Variants of a minibinder against a Spirochaetota nucleotidyltransferase domain protein

The target was the polymerase beta nucleotidyltransferase domain-containing protein from a Spirochaetota bacterium.

Target sequence: MSVDFGVDMKKVREFLKGKTEKRRLLLDERYERACRDFESIAGRVADELNPVRIYQWGSLLDRRRFSEISDIDIAVEGLNGPEEYFRTVGIAMDISSLPVDVVEMEKIPSDIADRIRKKGRIVYERKDQ

Starting minibinder: MELSDIMLEFFREILRAAPDDEKIKKLLRRFIRILRSRGYSAKSIIRALRIVFRYALQVNPDLDPDEMEEILKEAEELVKSQ

Folding the sequences together gives this model.
Amino acid sequence: MSVDFGVDMKKVREFLKGKTEKRRLLLDERYERACRDFESIAGRVADELNPVRIYQWGSLLDRRRFSEISDIDIAVEGLNGPEEYFRTVGIAMDISSLPVDVVEMEKIPSDIADRIRKKGRIVYERKDQ
Amino acid sequence: MELSDIMLEFFREILRAAPDDEKIKKLLRRFIRILRSRGYSAKSIIRALRIVFRYALQVNPDLDPDEMEEILKEAEELVKSQ
Repeated sequence: MSVDFGVDMKKVREFLKGKTEKRRLLLDERYERACRDFESIAGRVADELNPVRIYQWGSLLDRRRFSEISDIDIAVEGLNGPEEYFRTVGIAMDISSLPVDVVEMEKIPSDIADRIRKKGRIVYERKDQ
Repeated sequence: MELSDIMLEFFREILRAAPDDEKIKKLLRRFIRILRSRGYSAKSIIRALRIVFRYALQVNPDLDPDEMEEILKEAEELVKSQ
């Protein structure tokens, strides 16, 4: 059965609806994978490095803002020097094939750090003893 | 040697070479060669390069962001040309 590519606008609209639905499903799958990968990365960073805090922020907080080009955004507070920073990056790259953006709360511009504190989600906080 | 260790060493070498762009370009070519010999994909090499340079720019005010971006773009083309 061949598709009729004449100027039948009903068939053109149905074709475009199918492409839109397929794109939506792929984006849903990408979002769900990004959420799982984030949780895995945060868990391993907490276990190996015990930083002061780990934040989830950016488009991962709101599915409606997550796109095909969105990063997994992770903010970390209390890493000890470049060794721990690059170890965090290594953990992220081992776990996820998606782009992961690791930022240190102490090194980013203060207005961005303030936004993460206000709108981000704390997913790990080191306990005082 | 894990990727995180290789990236940390490259970061430290960039800091020691700064602000000498020719030394940084030489280090970058060596870094690419090492990662290729370890089997890393072009995509992973490019990600690692960008991560190291961004971190170096955050901690070393002597690095010029525009010069570093030009160096990175040349390196990315080298990696893509395989």

All structures and shifts in binding described here were computed predictions, not measurements.

The first variant changed Gln58 to Met in the binder's third helix, where the glutamine grazed target Lys107 and Ile108. Predicted affinity turned out essentially unchanged. The methionine settled against Lys107, but this peripheral contact apparently added little, and the starting design remained the parent sequence.

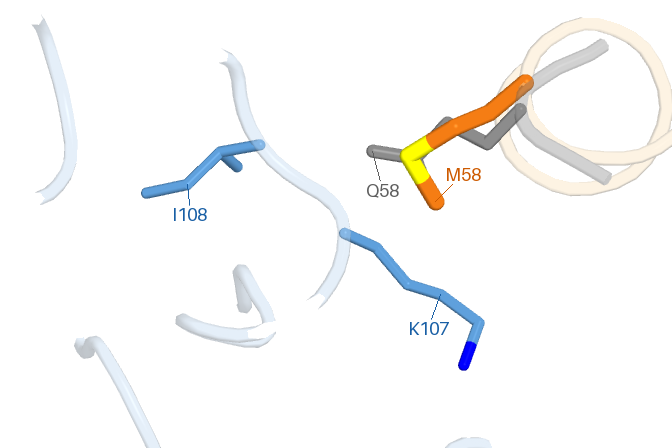
Gln58 to Met beside target Lys107 and Ile108, with the old side chain in gray, the new one in orange and target residues in blue. These views use one predicted model apiece and draw its polar contacts as dashes; the text follows the consensus of the predictions, so the two can differ.

The next change was Tyr55 to Phe, also in the third helix. The tyrosine lay against target Pro82, Tyr85, Phe86 and Lys107 and hydrogen-bonded to Glu104. The change greatly weakened predicted binding and was dropped. Phenylalanine kept all four packing partners but had no hydroxyl to offer Glu104, suggesting that a polar link to this carboxylate mattered. Elsewhere, binder Val59 lost touch with target Lys107, and binder Glu2 came near the like-charged target Asp94.

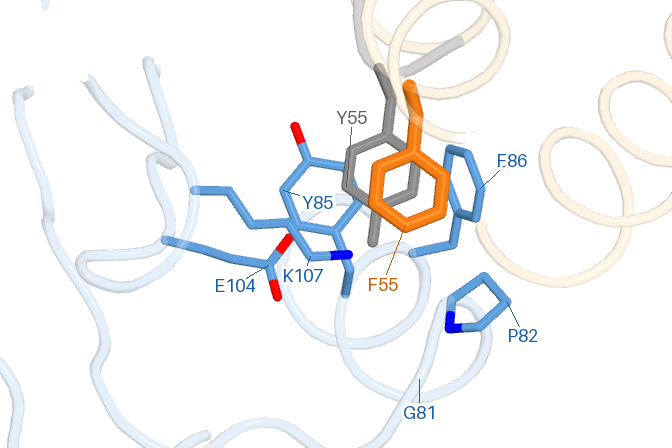
Tyr55 to Phe among target Pro82, Tyr85, Phe86, Glu104 and Lys107.

Arg47 to Glu reversed the charge of a third-helix residue that rested against target Pro99. This variant was predicted to be a weaker binder than the parent sequence and was set aside. The glutamate contacted target Met93 instead, and binder Glu2 again approached Asp94. A shorter, negative side chain probably suited this acidic neighborhood less well than the long arginine.

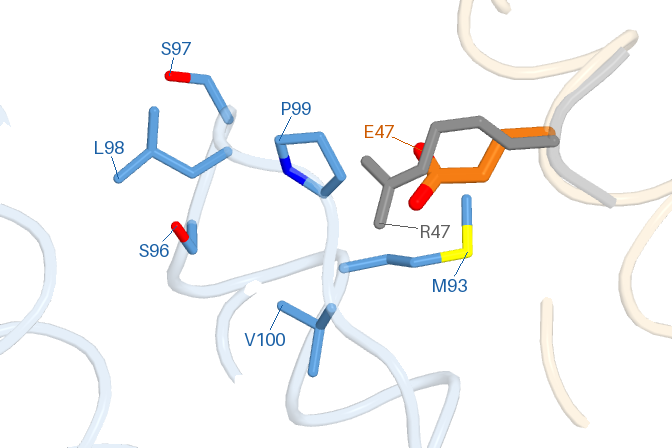
Arg47 to Glu near target Met93, Pro99 and Val100.

Ser4 to Gly removed a small side chain in the first helix that only brushed target Phe86, Arg87 and Gly90. The takeaway was that predicted binding improved, and this variant became the parent sequence. Glycine skimmed the same three residues. Binder Tyr55 now hydrogen-bonded to target Lys107 rather than packing against it, while the contact of binder Val59 with Lys107 and the salt bridge from binder Glu2 to target Arg87 disappeared. Removing the side chain may have let the helix seat differently, though the contacts did not clearly explain the gain.

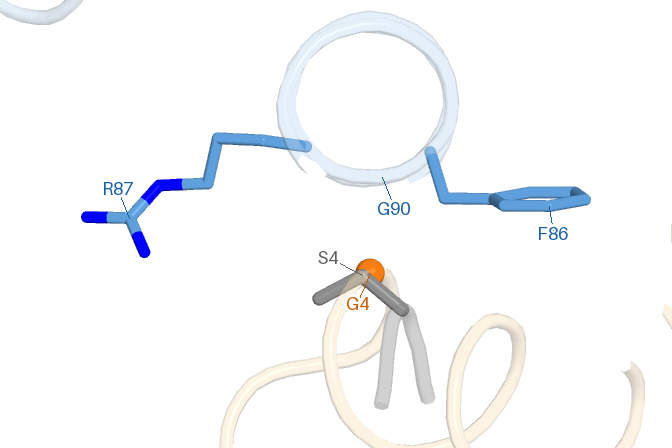
Ser4 to Gly facing target Phe86, Arg87 and Gly90.

Leu8 to Phe and Arg54 to His were made together. Leu8, in the first helix, sat against target Pro82, Glu83 and Phe86. Arg54, in the third, had formed a salt bridge with target Asp101 in the starting design but now only grazed Tyr85. Modelled binding of the target improved, and both changes joined Gly4 in the parent sequence. Phe8 kept the leucine's partners, while His54 made no lasting contact. Binder Asp5 gained a salt bridge to target Arg87 but came close to Glu83, and binder Arg12 lost its salt bridge to Glu83. The larger ring may have covered Pro82 and Phe86 more fully, but neither change was tested alone.

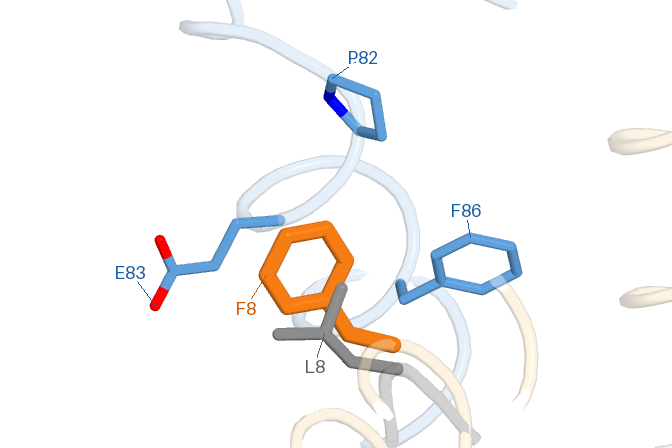
Leu8 to Phe against target Pro82, Glu83 and Phe86.

Tyr55 to Pro replaced the ring that lay across target Pro82, Tyr85 and Phe86 and now hydrogen-bonded to both Glu104 and Lys107. Computed affinity came out lower, and the tyrosine stayed. Proline retained only a faint contact with Phe86. Loss of both the packing and the polar links was the likely cause, and proline, lacking a backbone amide hydrogen, may also have strained the helix.

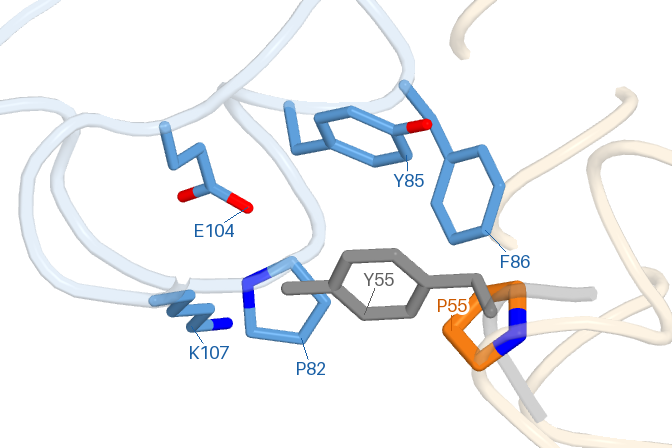
Tyr55 to Pro near target Pro82, Tyr85, Phe86, Glu104 and Lys107.

Asp5 to Glu lengthened a first-helix residue that paired with target Arg87 while sitting near the like-charged Glu83. The change left predicted binding about as it was and was not kept. The glutamate had no persistent target contact, so the loss of an attraction and the relief of a repulsion may have cancelled, or both may have been minor.

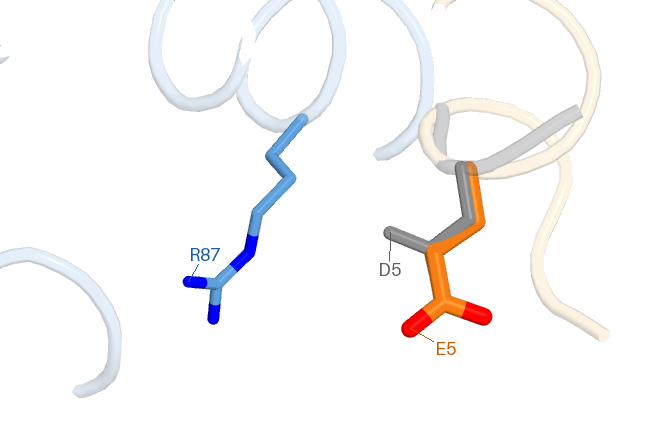
Asp5 to Glu near target Arg87.

Another variant combined Arg12 to Gln with Tyr55 to Lys. Arg12 no longer held any regular target contact, whereas Tyr55 had its three packing partners and two hydrogen bonds. This was predicted to be about as effective a binder as the parent sequence, which was retained. Gln12 made no stable contact, and binder Asp5 was no longer close to target Glu83. Lys55 lay along target Pro82, Tyr85 and Phe86 and formed a salt bridge with Glu104, although it sat near the like-charged Lys107. Like tyrosine, and unlike phenylalanine or proline, lysine offered a nonpolar body with a polar tip for Glu104. That combination seemed to be what the position needed, though a contribution from Gln12 could not be excluded.

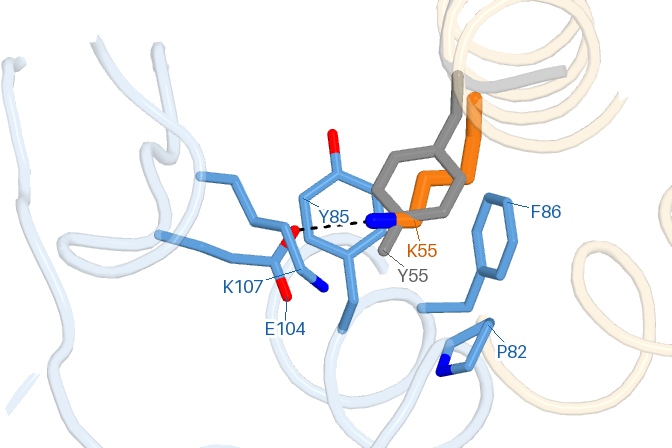
Tyr55 to Lys among target Pro82, Tyr85, Phe86, Glu104 and Lys107.

Asp21 to Asn was paired with Ile51 to Ala. Asp21, in the second helix, had no consistent target contact, and Ile51, in the third, leaned on target Val89. The upshot was that predicted binding deteriorated, and neither change was kept. Asn21 stayed clear of the target, and Ala51 only skimmed Tyr85, Phe86 and Val89. The links from binder Asp5 to target Arg87 and from binder Tyr55 to target Glu104 were also lost. A gap left by the smaller alanine was the more plausible cause, but the variant did not separate the two changes.

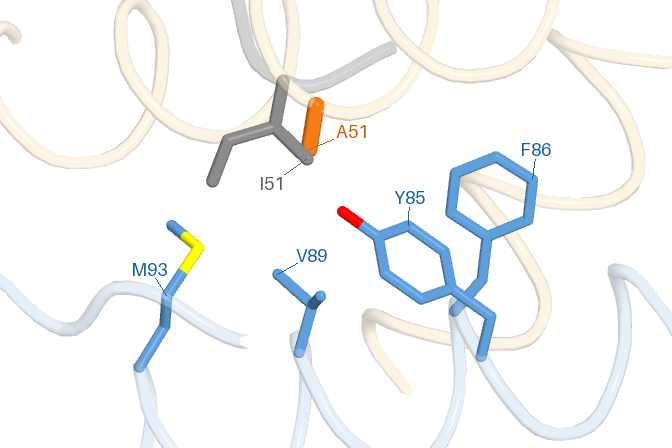
Ile51 to Ala near target Tyr85, Phe86, Val89 and Met93.

Asp62 to Lys, in a loop, and Lys80 to Arg, in the fourth helix, altered two binder residues with no sustained target contact. Modelled binding remained comparable, and the parent sequence stood. Neither new side chain engaged the target, which probably explained why even a charge reversal went unnoticed.

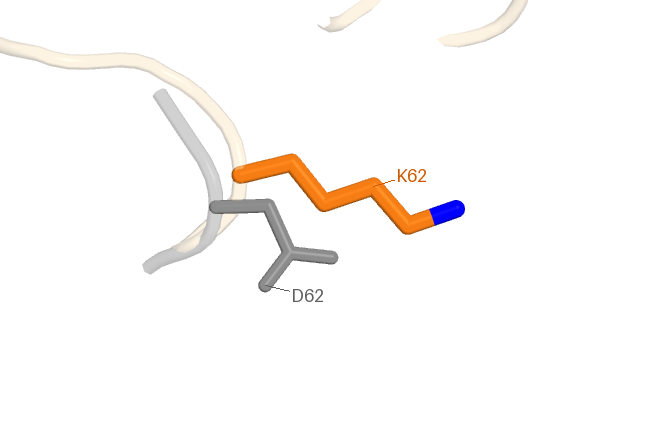
Asp62 to Lys, with no target residue close enough to be drawn.

Arg36 to Gln removed a charge from the second helix, at a position that did not engage the target. Predicted affinity proved much the same, and the change was not adopted. The glutamine also lay away from the interface, where its charge presumably mattered little.

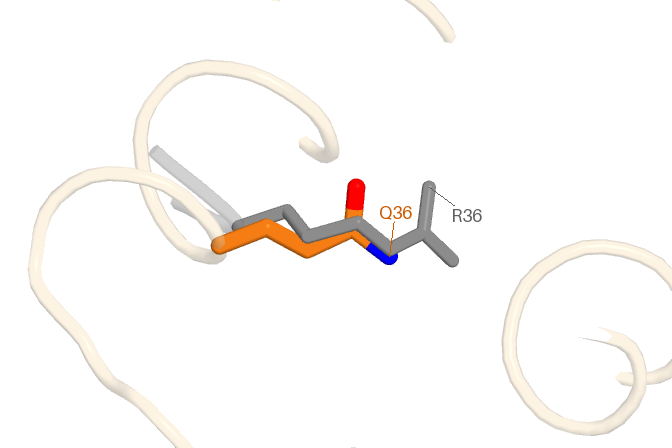
Arg36 to Gln, with no target residue near enough to show.

Tyr40 to Arg changed a loop residue that hydrogen-bonded to target Asp94. The swap left computed binding roughly where it was, and Tyr40 was retained. Arginine formed a salt bridge with the same aspartate, so one polar partner apparently served as well as the other.

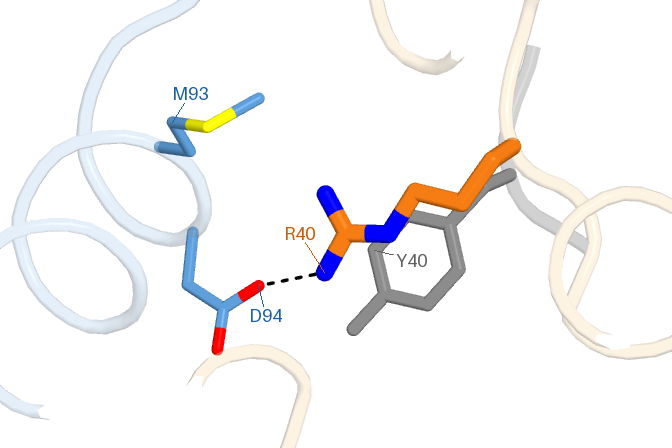
Tyr40 to Arg beside target Met93 and Asp94.

Phe8 to Tyr added a hydroxyl to the ring lying against target Pro82, Glu83 and Phe86. The variant was predicted to bind about as well as the parent sequence and did not replace it. Tyrosine kept the same contacts and gained no hydrogen bond, suggesting that the ring did the work and the hydroxyl was merely tolerated.

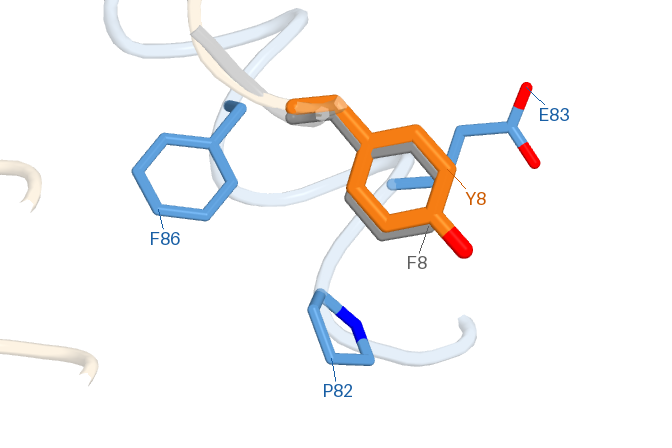
Phe8 to Tyr against target Pro82, Glu83 and Phe86.

Phe11 to Lys was combined with Ile51 to Ala. Phe11, in the first helix, nestled against target Pro82 and Phe86, and Ile51 met Val89. Here predicted binding deteriorated sharply, and both changes were discarded. The complex could not be modelled with confidence, so no new contacts could be assigned. The drop exceeded that of the earlier Ala51 variant, hinting that a charge in place of Phe11 did further harm, although the two changes may have acted together.

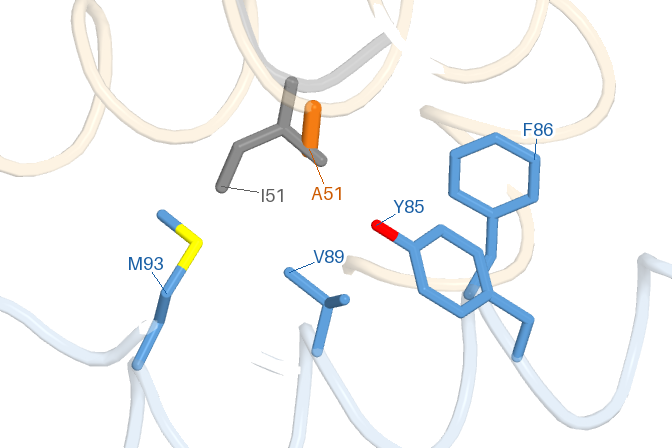
Ile51 to Ala, shown with target Tyr85, Phe86, Val89 and Met93.

Lys43 to Glu reversed a charge in the third helix, at a residue without a lasting target contact. Predicted binding stayed comparable, and the lysine was kept. The glutamate found no partner either, so the position seemed to lie outside the working interface.

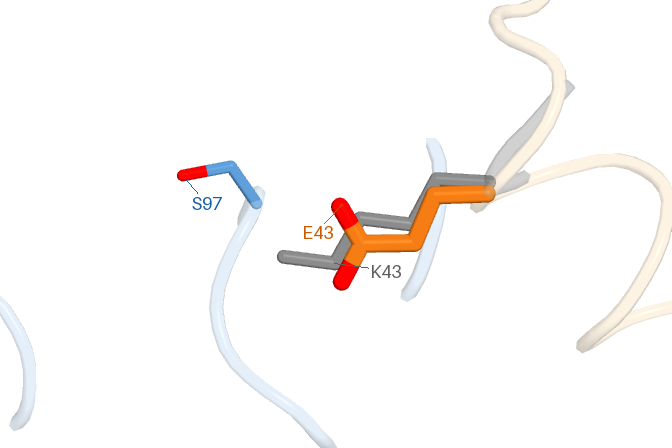
Lys43 to Glu near target Ser97.

Phe11 to Arg, made alone, replaced the ring that touched target Pro82 and Phe86. Predicted affinity turned out far lower, and the change was dropped. Arginine still reached both residues, but binder Val52 lost contact with target Phe86, and binder Arg47 with target Pro99. Taken with the lysine variant, this suggested that a flexible, positive side chain could not stand in for the ring at this nonpolar spot, and that it unsettled the packing of the third helix too.

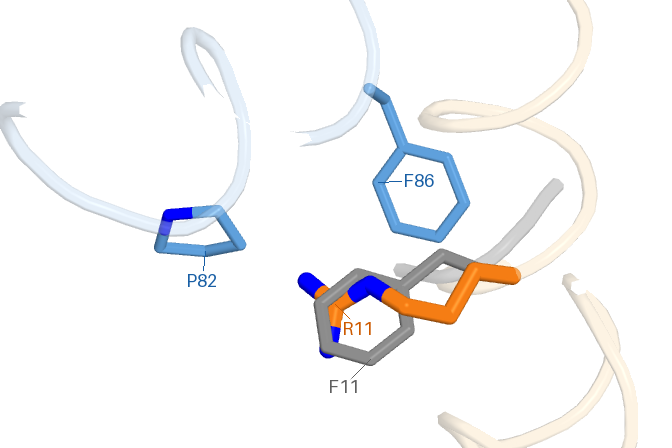
Phe11 to Arg against target Pro82 and Phe86.

The best design overall carried Ser4 to Gly, Leu8 to Phe and Arg54 to His. It had a confidently modelled interface and was predicted to bind better than the starting design.

Final minibinder: MELGDIMFEFFREILRAAPDDEKIKKLLRRFIRILRSRGYSAKSIIRALRIVFHYALQVNPDLDPDEMEEILKEAEELVKSQ

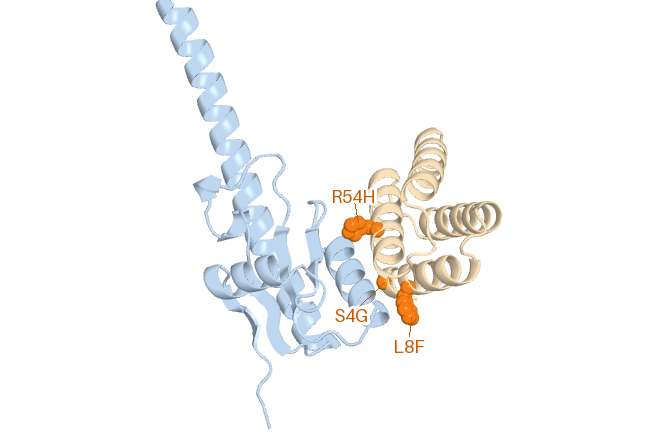
The whole final complex, with the target in pale blue, the binder in pale orange and the side chains that differ from the start as orange spheres.

Overall, the predictions favored a binder whose first and third helices covered the target's nonpolar patch of Pro82, Tyr85, Phe86, Val89 and Met93. Binder Leu3, Met7, Phe8, Phe11, Ile51, Val52 and Tyr55 supplied that cover, though Leu3, Met7 and Val52 were never varied. The preferred side chains were phenylalanine at 11, probably a bulky hydrophobic residue at 51, and either phenylalanine or tyrosine at 8. Position 55 did best with both packing and a polar tip for target Glu104, as tyrosine or lysine provided. Glycine was favored over serine at 4, arginine over glutamate at 47, and either tyrosine or arginine suited position 40 opposite target Asp94.

The predictions argued against a positive charge at 11, phenylalanine or proline at 55, an acid at 47 and, less certainly, alanine at 51. The changes tried at binder positions 5, 36, 43, 58, 62 and 80 made little predicted difference.